Side-chain replacements in a nanobody against a Rhodobacterales nuclease homologue

Target, a nuclease homologue from Rhodobacterales: MLKSFSFWACLAASCAISSASFSAPVRPQDVYVIDGDTIDVEGQRYRLVGFDTPETWKPKCNFELQLGKQATARLRTLVTSGQILEINILPGKDKYGRGLAKLLVGGADVGDILRDEGLARSYTGGKRQEWC

Starting nanobody, numbered sequentially along the chain: QVQLQESGGGLVQAGGSLRLSCAASGSISSLEYMGWYRQAPGKEREFVAAITRGGYLVYADSVKGRFTISRDNAKNTVYLQMNSLKPEDTAVYYCAVREAGYNGKTYWGQGTQVTVSS

Modelled complex:
Amino acid sequence: MLKSFSFWACLAASCAISSASFSAPVRPQDVYVIDGDTIDVEGQRYRLVGFDTPETWKPKCNFELQLGKQATARLRTLVTSGQILEINILPGKDKYGRGLAKLLVGGADVGDILRDEGLARSYTGGKRQEWC
Amino acid sequence: QVQLQESGGGLVQAGGSLRLSCAASGSISSLEYMGWYRQAPGKEREFVAAITRGGYLVYADSVKGRFTISRDNAKNTVYLQMNSLKPEDTAVYYCAVREAGYNGKTYWGQGTQVTVSS
């Protein structure tokens, strides 16, 4: 009688699946783009997780400034594209008190779009890669 | 390893035009961007223009409206069309190519001299 363990494993896997995050529609006019990885939604600031865009505030070189402006402009274009816009708010805040979120445009994570276009890099915390 | 072959530099009068080319060869698994930097005597190397993997164009403020970057994807070649040249554009122009990825490298060409006379 050693088959009770397999039932517990199935239940544990089911519980893990059921804890998935939720996304919700958001109107383009309620989203304000701060820079390529930071937005305000109805007065709340969010860091978009999973990617890093070049800095436009105190950049280390002109390339970083110019590419960061392009990433910011691209995110604004995505938000106003007419495609369905959804936000997935994640638990917790960063060390600056910003909320954490994913932003989806037409069902695609904007971080994936910007990375594929060469406007962002993967980032999971820690030291940022230098753009210079 | 990536090798860059630059061409198109030379001497031109102010108001004139030049077109630089840079062909990339070797093993590039994927590119993040290709672009151009320049260095005048006694100055630091400065950014000029780049084109990203997604085709987004970025320019230094000093060259916007006068320079145009473009790319031939089939040949891994980037071009810099330089119009309305000024003596201040005199520099050695370097091609740069950045590999994508966390540990991506930036490769540099040997440089090509551009001299703009009054």

All structures and binding effects here are predictions from computer-built interfaces, not measurements.

1. The first candidate is V58I/Y102R. In the binder's CDR2, V58 rests against target Q66, L67 and Q70, while Y102 in CDR3 lies against target Q129 and hydrogen-bonds to it through its backbone. Predicted affinity rises, and this becomes the parent sequence. I58 also reaches target F63, R102 keeps the backbone bond, and binder L57 loses its bond to Q70. Isoleucine's extra carbon plausibly fills out this helical surface, though either replacement could be responsible.

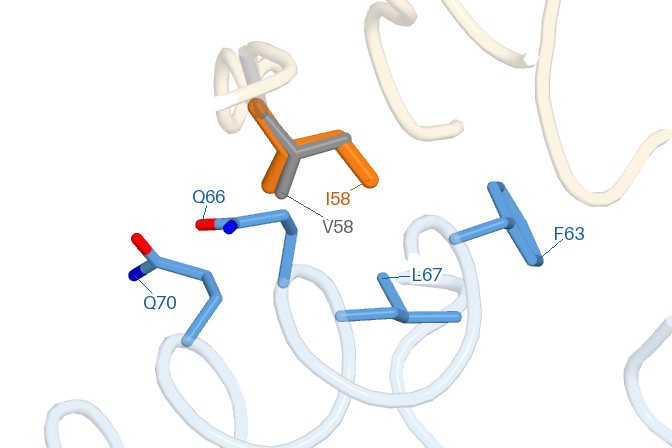
V58I beside target F63, Q66, L67 and Q70, with the old side chain gray, the new one orange and target residues blue. The close-ups each come from a single predicted structure, whose polar contacts are dashed; the description keeps to bonds found in a majority of the models.

2. Next is G54N/R98D. Binder G54 bonds backbone to backbone with target E117, and R98 in CDR3 sits near the like-charged target R121. Predicted call: greatly reduces binding. No reliable pose emerges. Aspartate should suit R121 electrostatically, but the close backbone approach at 54 may leave no room for asparagine.

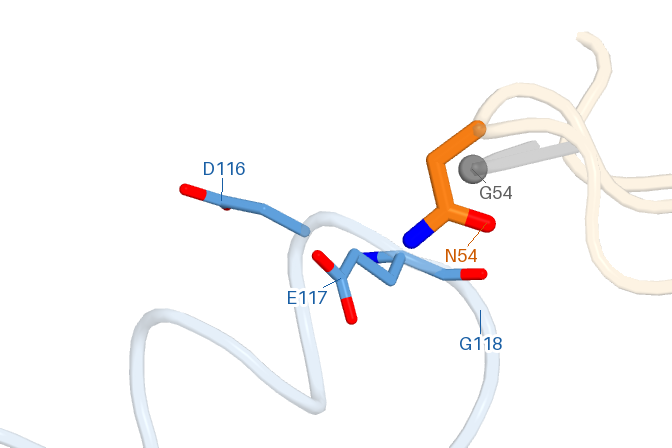
G54N overlaid on the parent pose, near target D116, E117 and G118.

3. In E32K/Y59W, CDR1 loses the glutamate that salt-bridges target R121, and CDR2 a tyrosine that grazes target Q66. Set against the parent sequence, this is a far weaker predicted binder. It has no dependable placement, and lysine facing arginine probably turns an attraction into repulsion.

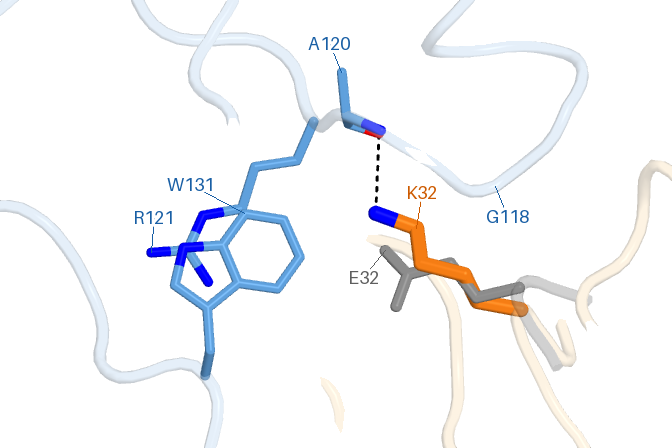
E32K with target G118, A120, R121 and W131.

4. L57F/Y59R alters CDR2 residues that only brush target Q70 and Q66, respectively. For binding, the prediction is strongly unfavorable. F57 makes a backbone bond to Q70 and R59 stays marginal, but binder F47 loses its packing against Q66, and I58 against Q70. Changing the flanks of I58 may disturb how this strand sits.

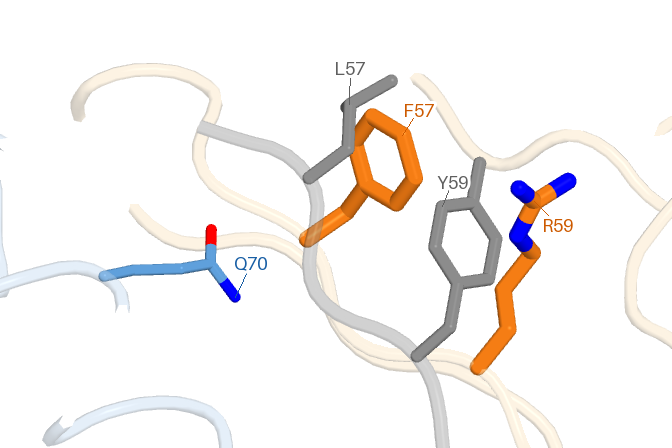
L57F and Y59R near target Q70.

5. Y33L/R53P replaces a CDR1 tyrosine resting on target F63 and a CDR2 arginine bonded to the backbone of target R115 and D116. The pair disfavors binding in the model. L33 still meets F63, and P53 settles against target G118. CDR3 gains bonds to target W131 and Q129, while binder E32 packs less against R121. Proline cannot donate the arginine's hydrogen bonds, which may explain the decline.

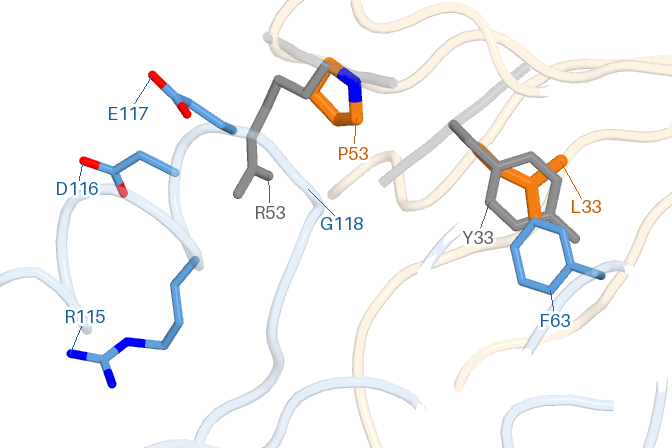
R53P and Y33L with target F63 and R115 through G118.

6. Y56E/I58Q changes the middle of CDR2. Y56 lies across target Q70, R74, E117 and L119 and hydrogen-bonds to R74, while I58 covers target F63, Q66, L67 and Q70. Computed affinity falls sharply, with no trustworthy pose. Glutamate could pair with R74, but these polar side chains probably cover the hydrophobic L67 and L119 poorly.

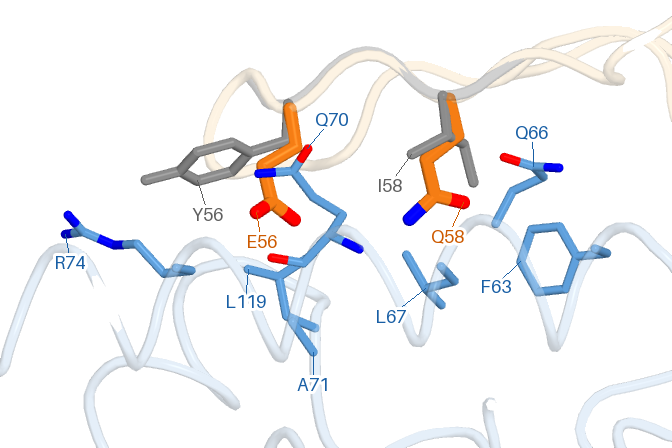
I58Q and Y56E overlaid on the parent pose, with target F63, Q66, L67, Q70, A71, R74 and L119.

7. T52V/I58V shortens I58 on the target helix and replaces a CDR2 threonine that touches target G118 and bonds to the E117 backbone. Predicted call: binding drops a long way. V58 retains the helix contacts and binder L57 regains its Q70 bond, but V52 makes only glancing contact, and binder E32, R53 and Y56 lose some packing. Valine has threonine's shape without its hydroxyl, so the missing hydrogen bond is a likely cause.

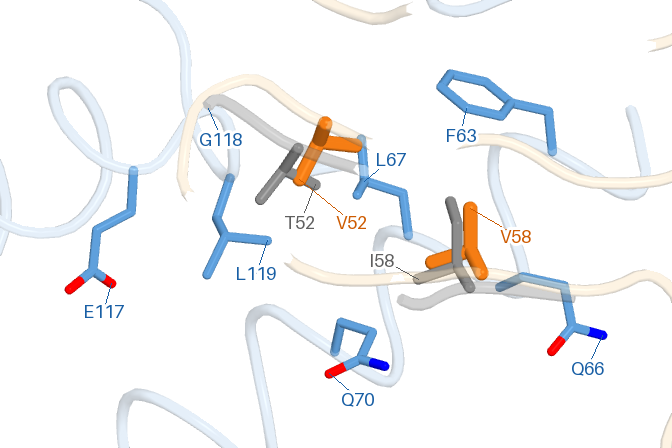
I58V and T52V with target F63, Q66, L67, Q70 and E117 through L119.

8. I58P/R102Y puts proline at the binder's contact with target F63 and L67, and restores tyrosine where R102's backbone bonds to target Q129. This candidate is a much weaker predicted binder than the parent sequence, and the model cannot place it with confidence. Since the starting design accommodates Y102, suspicion falls on proline distorting the CDR2 strand.

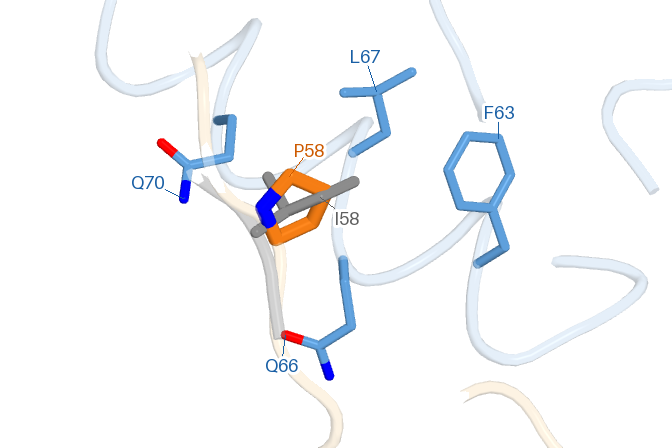
I58P beside target F63, Q66, L67 and Q70.

9. R53Y/R98Y replaces the binder arginines that bond to the target's R115 and D116 backbone and sit near target R121, respectively. The predicted effect is highly unfavorable, and no convincing pose results. Removing a like-charge pairing is not enough here, perhaps because tyrosine cannot reproduce R53's bonds.

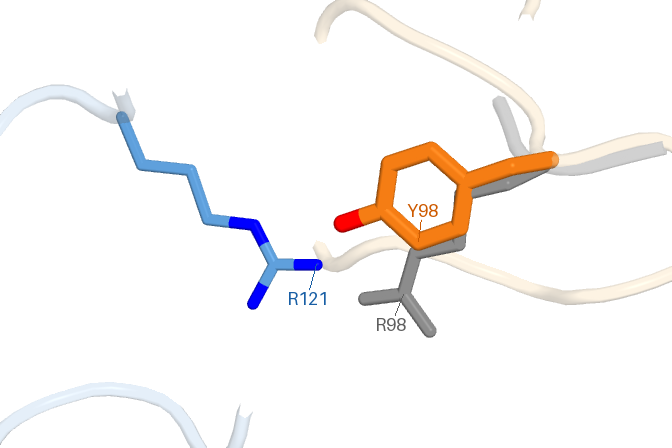
R98Y overlaid on the parent pose, near target R121.

10. E32A/G101Y trims the binder's salt-bridge partner for target R121 and enlarges a CDR3 glycine that skims target Q129. Together they strongly disfavor modelled binding. A32 only grazes target G118, Y101 finds no lasting contact, and binder R102 loses its Q129 bond. The lost charge pair and a displaced CDR3 could both contribute.

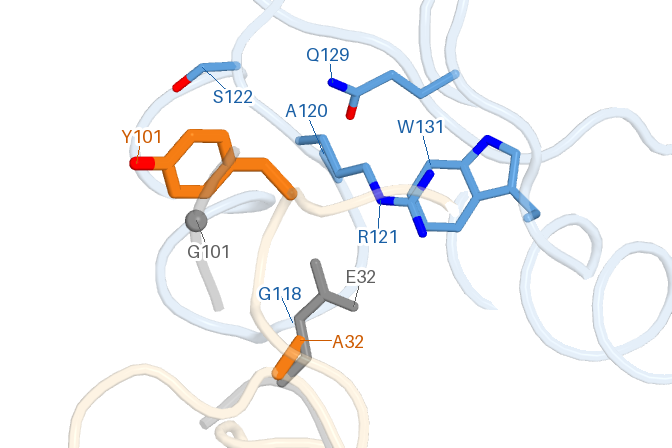
E32A and G101Y with target G118, A120, R121, S122, Q129 and W131.

11. E32W/R98E changes both binder charges near target R121: the attracting E32 and the repelling R98. Predicted affinity falls steeply. W32 lies against target R121 and W131, and E98 takes over the salt bridge, but binder R53 loses its bonds to R115 and D116, and F47 its Q66 packing. A salt bridge from another position apparently does not preserve the overall fit.

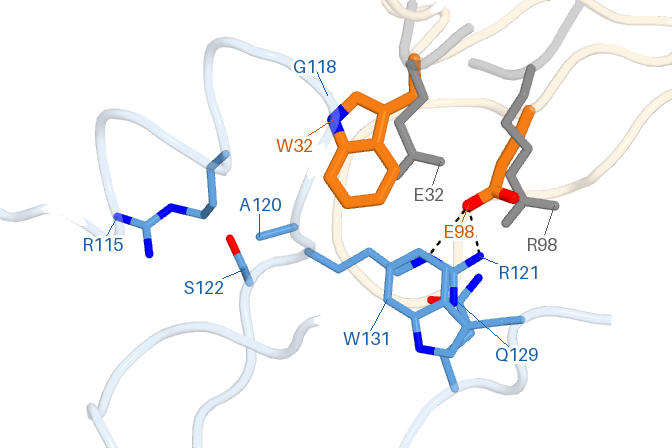
E32W and R98E with target R115, G118, A120, R121, S122, Q129 and W131.

12. I58M/R102K makes conservative changes to the binder's contacts with the target's F63 to Q70 stretch and Q129. Predicted call: much weaker binding. K102 keeps the backbone bond, and binder L57 and G101 gain backbone bonds of their own. However, M58 misses F63, and binder E32 and Y56 lose some packing. Flexible methionine may fill this site less snugly than branched isoleucine.

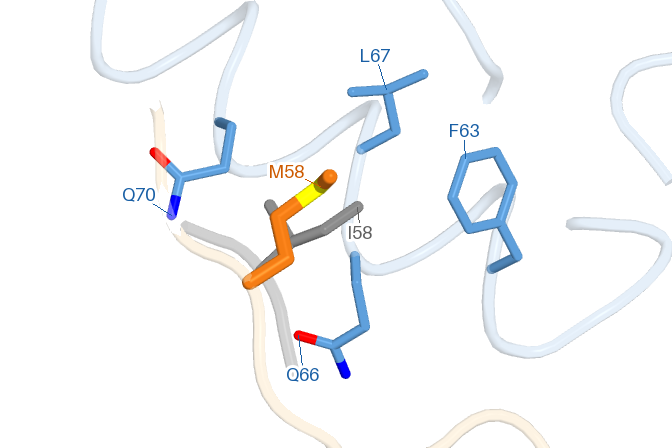
I58M beside target F63, Q66, L67 and Q70.

13. G54N/I58P changes the CDR2 glycine bonded to target E117 and the isoleucine over target F63 and L67. Compared with the parent sequence, it is predicted to bind far more weakly. As in candidates 2 and 8, no firm pose appears. Both replacements could strain the local backbone, though neither is tested alone.

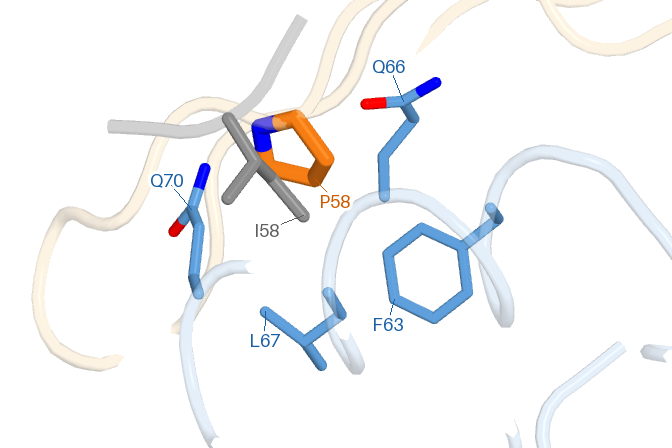
I58P with target F63, Q66, L67 and Q70.

14. R102I/T106E is confined to CDR3, where R102's backbone bonds to target Q129 and T106 has no persistent target contact. The computed effect is very unfavorable, leaving the pose uncertain. The contacts do not explain this, since isoleucine could make the same backbone bond.

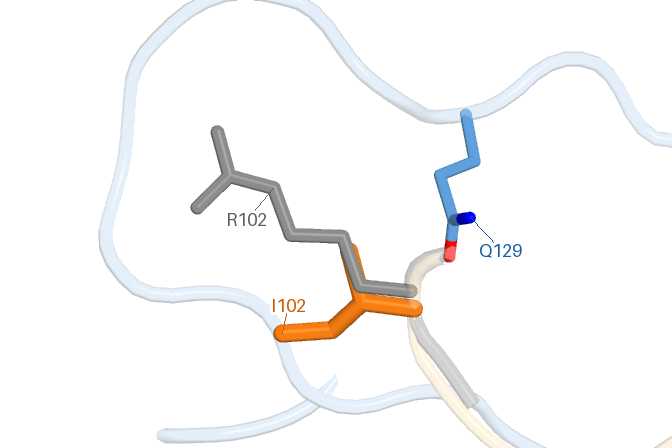
R102I overlaid on the parent pose, near target Q129.

15. Y33L/I58S shrinks two binder side chains that rest on target F63. The combination heavily disfavors predicted binding and yields no reliable pose. L33 keeps its contact in candidate 5, so the likelier problem is that small, polar serine leaves F63 and L67 poorly covered.

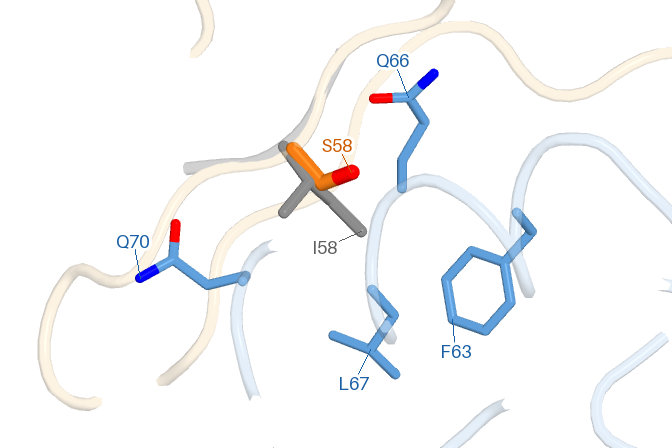
I58S overlaid on the parent pose, with target F63, Q66, L67 and Q70.

16. Y56F/I58S removes the binder hydroxyl that presumably bonds to target R74, along with the isoleucine over target F63 and L67. Modelled affinity drops markedly, without a credible pose. Because I58S also appears in candidate 15, this says little about the hydroxyl's own value.

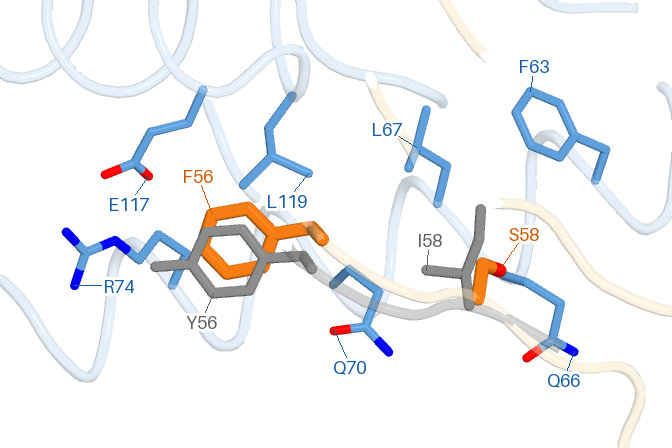
Y56F and I58S with target F63, Q66, L67, Q70, R74, E117 and L119.

17. Y33H/N103D replaces the CDR1 tyrosine on target F63 and a CDR3 asparagine with no consistent target contact. Predicted call: enhances binding, making this the new parent sequence. H33 stays against F63, D103 brushes target Q129, and binder R102 now packs against Q129, although E32 packs less against R121. Histidine preserves a flat ring, and aspartate may help position CDR3, but their contributions cannot be separated.

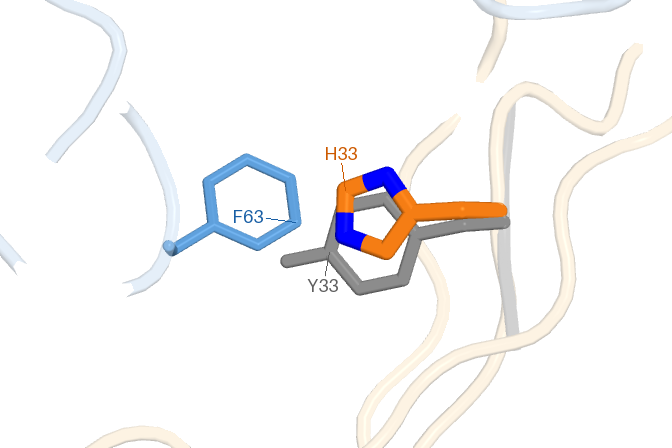
Y33H beside target F63.

The best design is candidate 17, which carries Y33H/V58I/Y102R/N103D and has a confidently modelled interface. It is predicted to bind far better than the start.

Final sequence: QVQLQESGGGLVQAGGSLRLSCAASGSISSLEHMGWYRQAPGKEREFVAAITRGGYLIYADSVKGRFTISRDNAKNTVYLQMNSLKPEDTAVYYCAVREAGRDGKTYWGQGTQVTVSS

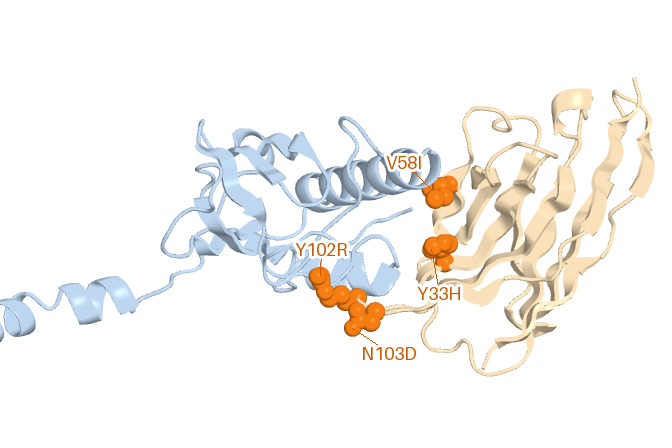
The whole final complex, with the target pale blue, the binder pale orange and side chains that differ from the start as orange spheres.

Because every candidate pairs two replacements, preferences at single positions are inferences. On the target helix bearing F63, Q66, L67 and Q70, the predictions favor a branched hydrophobe at binder position 58, preferably isoleucine. Rings at binder 33 and 47 help cover F63, and framework D61 hydrogen-bonds to Q66. Binder Y56 spans the surface from Q70 and R74 to E117 and L119.

The target's E117 backbone favors a small hydroxyl side chain at binder 52 and glycine at 54. Target R121 favors an acid at binder 32, while Q129 is met by the backbone and side chain of binder R102, with D103 alongside.

The predictions argue against proline or polar residues at 58, giving up E32, and adding bulk at 54 or 101. They also caution against assuming that marginal contacts such as 57 and 59 are free to change, or that an apparent repulsion is easy to fix: every candidate replacing R98 fares much worse.